# Minibinder variants against a ClbS/DfsB family protein

The target is a ClbS/DfsB family four-helix bundle protein from Chloroflexota.

Target sequence: MMTEPITTKAELLTAIEENWAALTATLDRLSEAQLTSIHDAQGWTIKDHLIHMSYWERSVVFFLQGQPRHEGLDVDEALYLTGDEDAVNEAIFHKHKATPLATARVHLEDMTQQLVSLLEPLSDEDLQKPYRAYLPDEPGEGDGPPAINVIYSNSAHHFAEHLAWIEALAARQG

Starting binder: MIERMRELLEELKDLGPEVKELIERFLELYELLPEGDREIYRRYAEVRRELKEMLSKSDDPRAKEFVEEDKRIVEEARYRAR

Structure prediction before any mutation:
């Protein structure tokens, strides 16, 4: 799994492709029971991890289009702006936990395809611009990190982190 | 919420009745967030801000630890999903 710094568009796209392939290969080997019936300590099934990843990825799909992150997350702005990520994650979980597995998988795939399409016209220079260049009106101080760091953290890197947890969760039944 | 931060808040209740009441209100609102509405979120954000402001003025090392850890978490949360 990629844990190295990502500095170019080509590196980012490669990481997305490789980590997506690893994630989907694992999901394709698991039964519906493994994906929907085993709960981790937080009460999440593997499906809930997929939903979680899809909304965080949607937040950077929105970011790349100059749209608020909280709208992509489908989370109330006041909650988002607190910076309490555990609270945000629980809100997403509770709001979307009834989503059927097939819908969750399609949503994550659609968000990944949209992200790749949005990255296609961008240059390395575009991706090195700071966070604030994309969302100048978002409350808060400072310019933030290069956009590529935010995109990587909410896509390829996120896939790898949750894949490790998904594999551990699946092993409890498998 | 990180277990250490919850532990700090419980200990910080001994700073006085105003701090204790604000911590209790913060924790109560926190438990409502997963299924909260816009009003719950707004109240949580307000109480969270007031609590951080009150603790940032304290000389207590536990209050300083809470404020510094919260600042780190908030800044990182905007840019990294977990």
């Amino acid at each position: 799994m990629m844990t190295e710094p990502i500095t170019t568009k080509a590196e980012l796209l490669t990481a997305i492709e490789e980590n997506w392939a690893a994630l989907t290969a694992t999901l394709d080997r698991l039964s519906e029971a493994q994906l929907t019936s085993i709960h981790d300590a937080q009460g999440w099934t593997i499906k809930d991890h997929l939903i979680h990843m899809s909304y965080w990825e949607r937040s950077v799909v929105f970011f790349l289009q100059g749209q608020p992150r909280h709208e992509g997350l489908d989370v109330d702005e006041a909650l988002y702006l607190t910076g309490d990520e555990d609270a945000v994650n629980e809100a997403i979980f509770h709001k979307h936990k009834a989503t059927p597995l097939a819908t969750a998988r399609v949503h994550l795939e659609d968000m990944t395809q949209q992200l790749v399409s949005l990255l296609e016209p961008l240059s390395d220079e575009d991706l090195q611009k700071p966070y604030r260049a994309y969302l100048p009106d978002e409350p808060g101080e400072g310019d933030g990190p290069p956009a590529i760091n935010v995109i990587y953290s909410n896509s390829a890197h996120h896939f790898a982190e949750h894949l490790a947890w998904i594999e551990a969760l699946a092993a409890r039944q498998g | 919420m990180i277990e250490r931060m919850r532990e700090l808040l419980e200990e910080l209740k001994d700073l006085g009745p105003e701090v204790k009441e604000l911590i209790e209100r913060f924790l109560e609102l926190y438990e409502l967030l997963p299924e909260g509405d816009r009003e719950i979120y707004r109240r949580y954000a307000e109480v969270r801000r007031e609590l951080k402001e009150m603790l940032s003025k304290s000389d207590d090392p536990r209050a300083k630890e809470f404020v510094e850890e919260d600042k780190r978490i908030v800044e990182e949360a905007r840019y990294r999903a977990r």

Every structure and binding change here is a model's prediction, not a measurement.

## 1. A81→S

The A81→S swap is predicted to be harmful. In the binder's C-terminal tail, A81 nestles against target W56, N154 and H158, whereas the serine variant finds no reliable binding mode. A hydroxyl may be hard to accommodate between these rings.

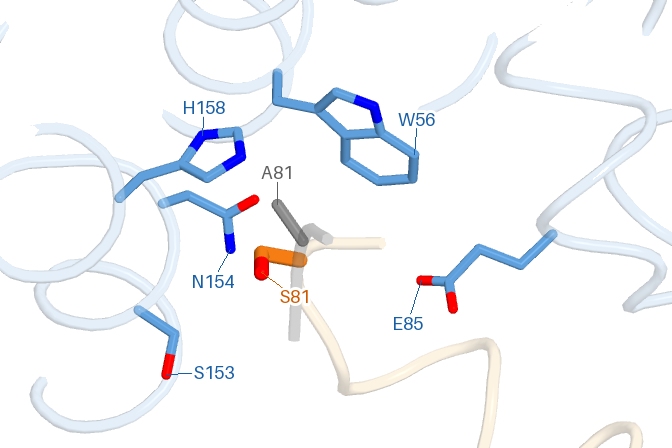
A81→S beside target W56, N154 and H158, with the old side chain gray, the new one orange and target residues blue. Here and below, any dashes link polar atoms that lie close in one sampled model; the text follows the consensus of the predictions, so the two can differ.

## 2. Y41→L

Y41→L, in binder helix 3, is predicted to be tolerated, with no clear change. Tyrosine lies against target D76 and L79, while leucine meets L79 and A91, nonpolar partners that plausibly suit it. The starting design remains the current lead.

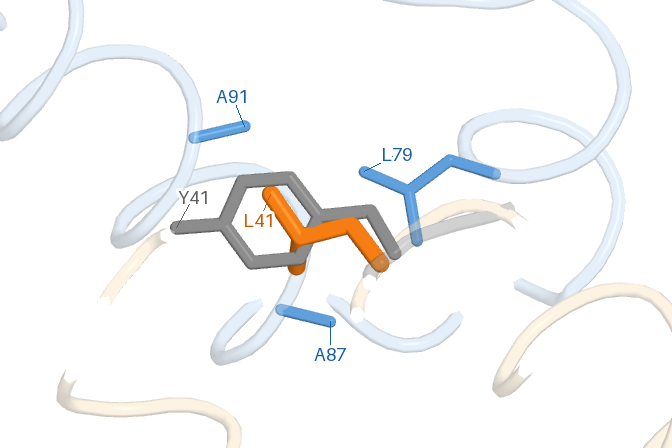
Y41→L near target L79, A87 and A91, with the old binder overlaid on the new pose.

## 3. R78→S

For R78→S, in helix 4, the predicted effect is negative. Arginine forms a salt bridge with target E138 and hydrogen bonds to the P139 backbone, while its own backbone bonds to target R69. Serine has neither the charge nor the reach, which probably explains the uncertain placement of this variant.

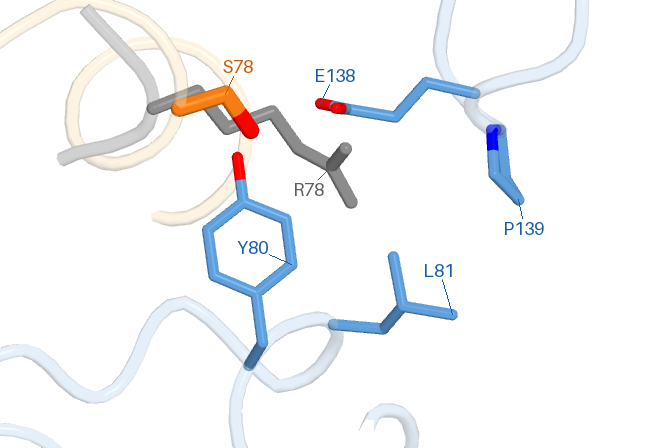
R78→S beside target Y80, L81, E138 and P139.

## 4. E35→D and Y41→T

Together, E35→D and Y41→T are expected to reduce affinity. Binder E35, in helix 2, only grazes target H94, while Y41 covers target D76 and L79. Both side chains shorten, and the binder no longer docks convincingly. Threonine's poor fit in helices could contribute, but the swaps are not separated.

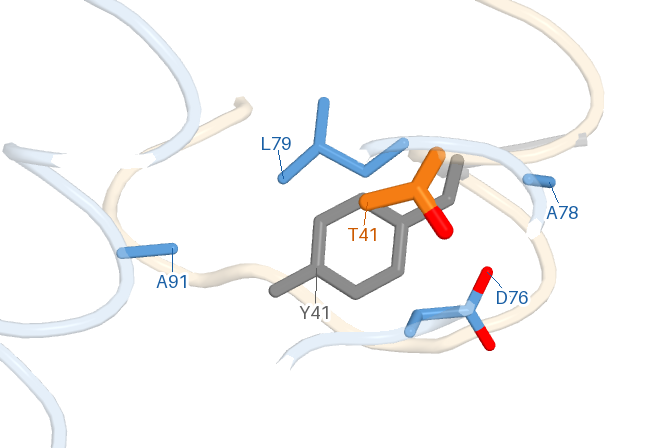
Y41→T near target D76, L79 and A91, with the variant overlaid on the earlier pose.

## 5. Y44→L and A45→W

The helix 3 pair Y44→L and A45→W is predicted to be damaging. Binder Y44 rests on target T82 and hydrogen bonds to D84, and A45 sits at the edge of target A78 and T82. No dependable complex emerges. Losing the tyrosine or crowding the surface with tryptophan could each be responsible.

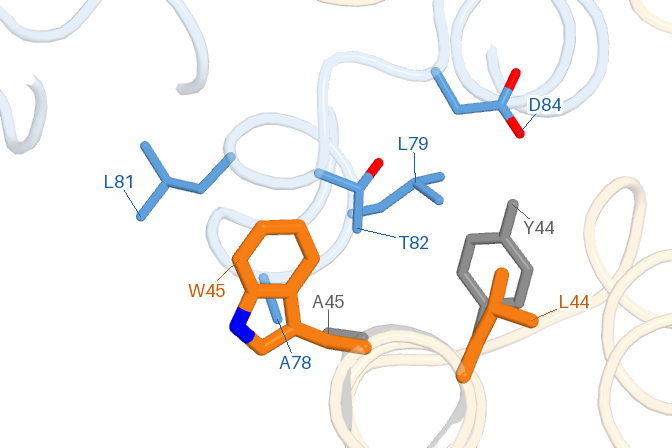
Y44→L and A45→W near target A78, T82 and D84, with the variant overlaid on the earlier pose.

## 6. Y44→H and R82→K

Combining Y44→H with R82→K has a negative predicted effect. Histidine offers a smaller ring to target T82 and D84. Lysine keeps the charge but not the shape of the binder's terminal arginine, which leans on target E85 and pairs with E161. The pose becomes uncertain, and neither swap can be singled out.

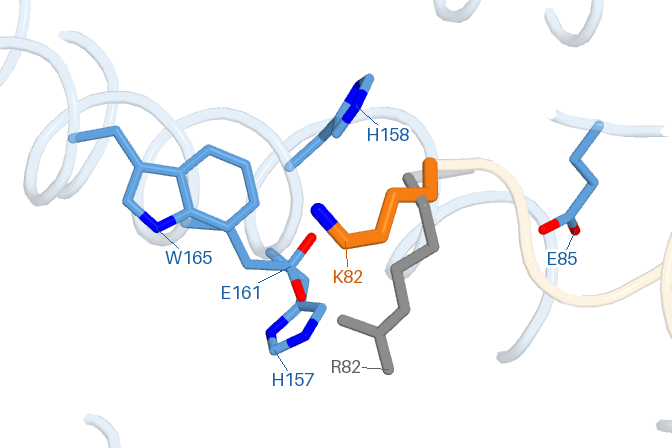
R82→K beside target E85, H158 and E161.

## 7. E35→S and Y79→E

E35→S with Y79→E is predicted to be helpful, and this variant becomes the current lead. Binder position 35 still only brushes target H94. In the tail, Y79 lies across target Y131, G144, P145 and V150; glutamate instead meets P145 and N149, keeping the backbone hydrogen bond to N154. Binder Y41 also shifts from target D76 toward E90 and A91. These contacts do not clearly explain the gain or assign it to either swap.

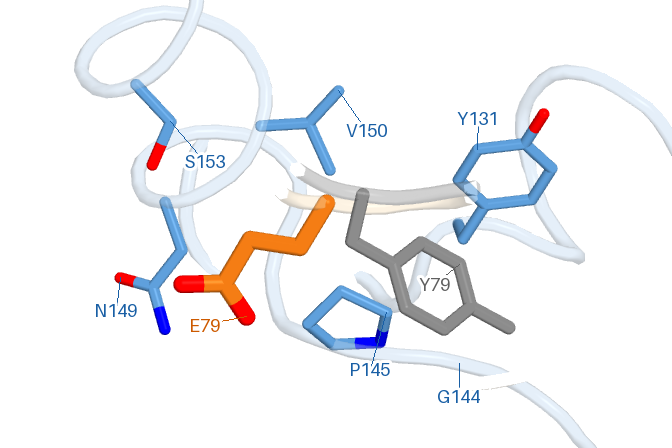
Y79→E among target Y131, P145, N149 and V150.

## 8. I73→V and E79→K

I73→V plus E79→K is expected to reduce affinity sharply, and no credible pose remains. Valine trims a helix 4 side chain that rests on target G83, while lysine reverses the charge beside target P145 and N149. The reversal is the more drastic change, but neither target neighbor is charged and the cause is unresolved.

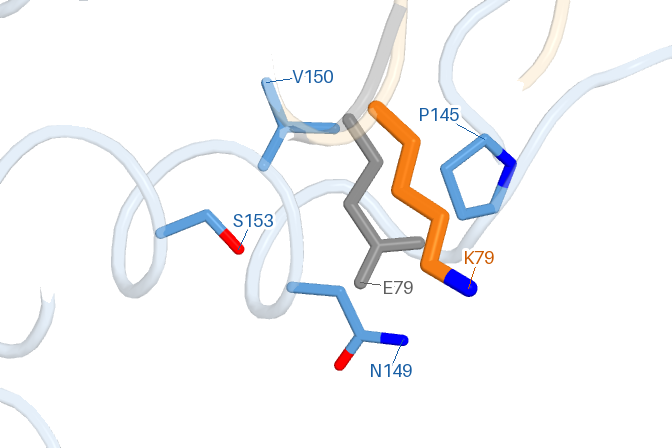
E79→K beside target P145, N149, V150 and S153.

## 9. R82→T

R82→T is predicted to be harmful. In the current lead, binder R82 bonds through its backbone to target H52 and H162. Threonine keeps those bonds and adds one to target N89, while binder A77 loses contact with target E85. The contacts leave the decline largely unexplained, though a positive charge may suit this acidic neighborhood.

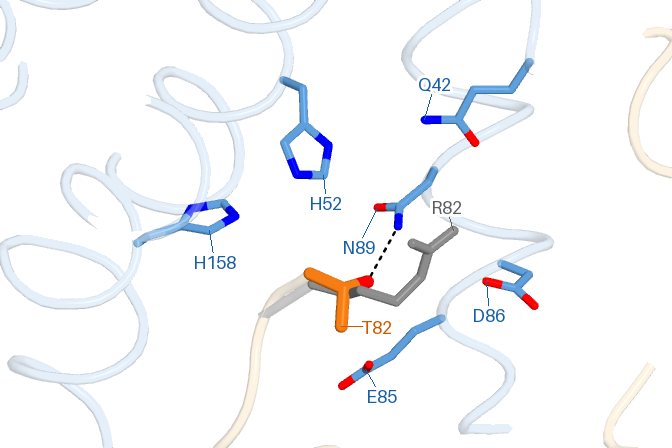
R82→T near target H52, E85, N89 and H158.

## 10. R38→K and A81→G

The predicted effect of R38→K with A81→G is negative. In helix 3, R38 forms a salt bridge with target D76, albeit close to the positive K95; lysine hardly reaches D76. Glycine makes a backbone hydrogen bond to target N154 but gives up alanine's packing against W56, N154 and H158. Binder R48 also loses its salt bridge to target D84. Either swap could account for the decline.

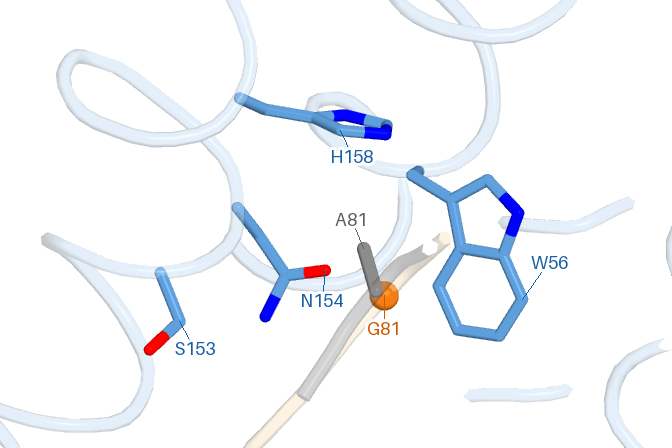
A81→G beside target W56, N154 and H158.

## 11. R48→Q and E76→Q

R48→Q and E76→Q together are predicted to be severely damaging, leaving the binder without a well-defined position. R48, in helix 3, lies on target T82 and pairs with D84, whereas E76, in helix 4, only skims target E85. Loss of the salt bridge is the likelier cause, though this variant does not isolate it.

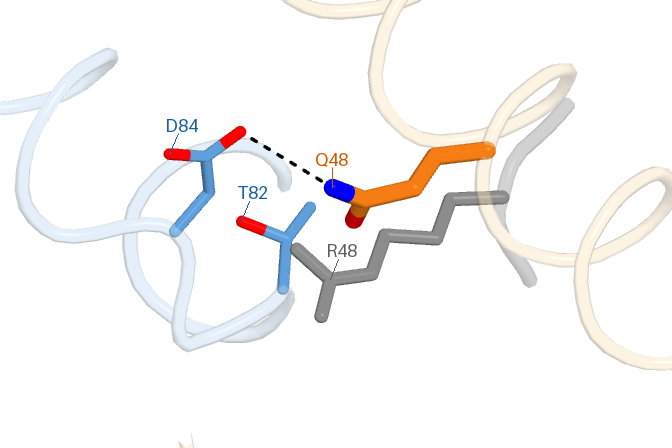
R48→Q beside target T82 and D84.

## 12. G36→Q and E79→Y

Pairing G36→Q with the reversion E79→Y is expected to reduce affinity. In the loop after helix 2, glutamine settles against target H94, which glycine scarcely reaches. Tyrosine regains its broad contact with target Y131, G144, P145 and V150 but lacks the backbone bond to N154, and binder R78 loses a bond to the target E141 backbone. Covering more surface is evidently not enough.

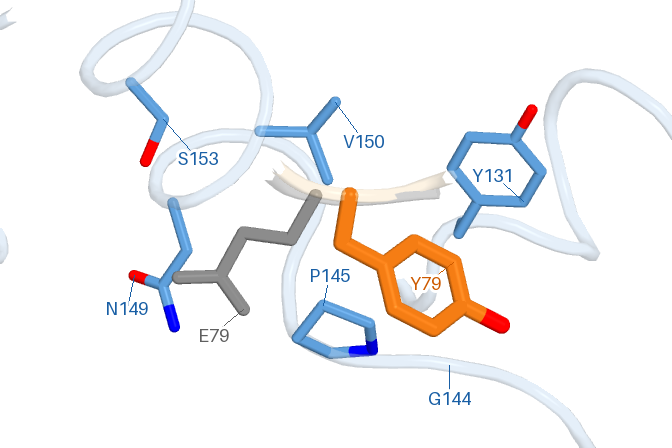
E79→Y among target Y131, P145, N149 and V150.

## 13. G36→S

G36→S is predicted to be harmless but brings no clear gain, so the current lead stands. Serine contacts target H94, as does the backbone of binder S35, while binder R82 loses its bond to target H162. Since position 36 accepts a side chain, the previous decline may owe more to Y79, although glutamine is larger than serine.

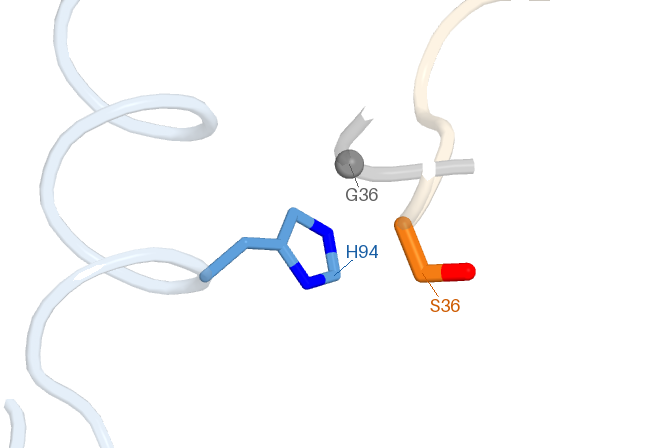
G36→S beside target H94.

## 14. Y41→S and V74→L

Y41→S with V74→L is predicted to be highly advantageous, and both swaps join the current lead. Binder Y41 spans target L79, E90 and A91, bonding to the E90 backbone; serine instead hydrogen bonds to target D76. In helix 4, V74 only skirts target residues 81–83, whereas the longer leucine packs against Y80, L81 and E138.

The interface also rearranges. Binder Y30 now rests on target T82 and bonds to D84, while binder Y44 lets go of D84 and R38 loses its salt bridge to D76. A smaller residue at 41 and a longer one at 74 may together let the helices seat better.

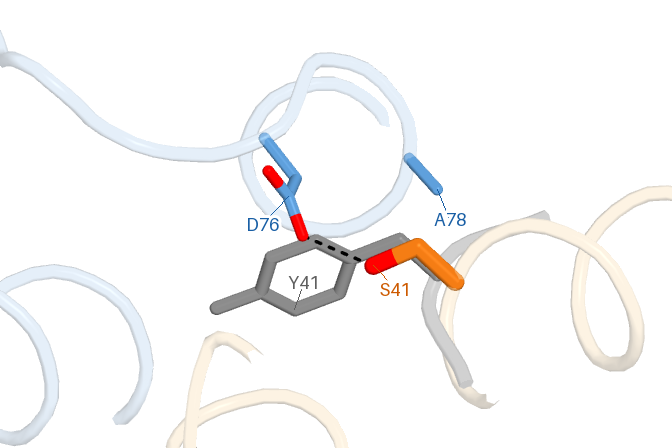
Y41→S beside target D76 and A78, with the old binder overlaid on the new pose.

## 15. Y30→N and L74→V

For Y30→N with L74→V, the predicted effect is strongly negative. Asparagine, in helix 2, makes no lasting contact in place of tyrosine's hold on target T82 and D84. Valine withdraws from target Y80 and E138 to the fringe of residues 81–83. Both side chains appear too short, though their shares of the loss are unknown.

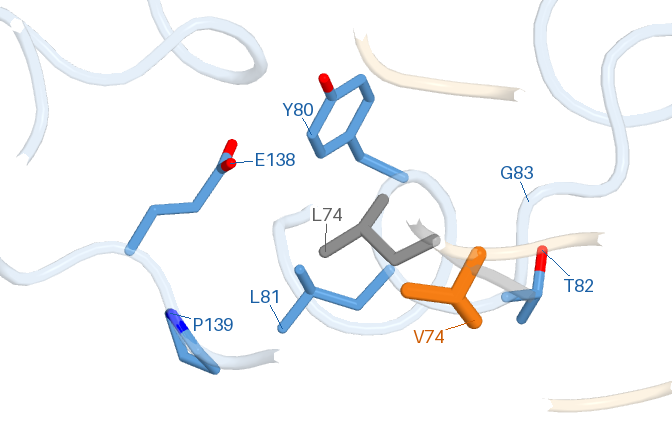
L74→V near target Y80, L81, T82 and E138.

## 16. Y44→F

Y44→F is expected to enhance affinity greatly and is carried forward. Both rings rest on target T82, but in the current lead the tyrosine no longer bonds to D84. Removing an unpaired hydroxyl plausibly allows a closer fit. Binder R48 gains a hydrogen bond to the target L81 backbone, I73 meets target T82, and K71 bonds backbone to backbone with target E141.

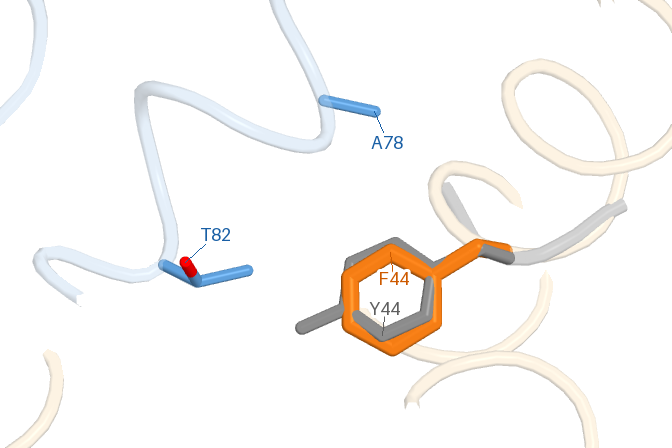
Y44→F beside target A78 and T82.

## What the predictions favor

The best design is variant 16, carrying E35→S, Y41→S, Y44→F, V74→L and Y79→E. It has a confidently modelled interface and is predicted to bind far better than the start.

Final binder: MIERMRELLEELKDLGPEVKELIERFLELYELLPSGDREISRRFAEVRRELKEMLSKSDDPRAKEFVEEDKRILEEARERAR

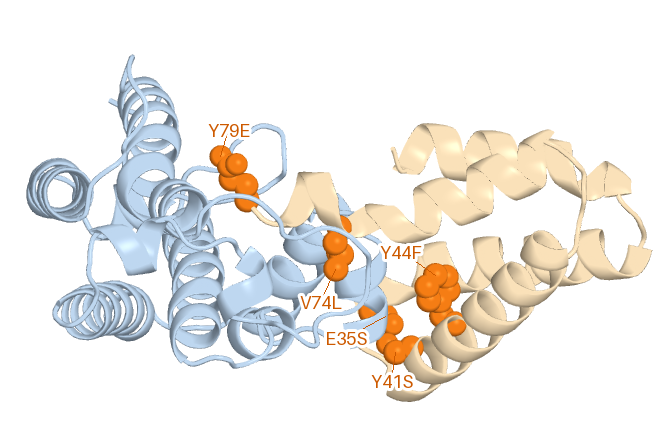
The final complex, with the target pale blue, the binder pale orange and side chains that differ from the start as orange spheres.

The predictions favor a binder that encloses target residues 79–84 with nonpolar side chains: L33, I73, A77, a long aliphatic residue at 74 and a ring at 44. Phenylalanine is preferred at 44 once binder Y30 supplies the hydrogen bond to target D84. Alongside these, a small S41 bonds to target D76, and R48 reaches the target L81 backbone.

At the binder's C-terminal end, the predictions favor R78 for target E138 and its loop, alanine at 81 against target W56 and H158, and arginine at 82. Glutamate is the best-supported choice at 79, although it is only tested alongside other swaps.

Avoid serine at binder positions 78 and 81, and threonine at 82. On the weaker evidence of paired swaps, also avoid lysine at 79, neutralizing R48, or shortening Y30 and L74. Extra contact with target H94 shows no predicted benefit.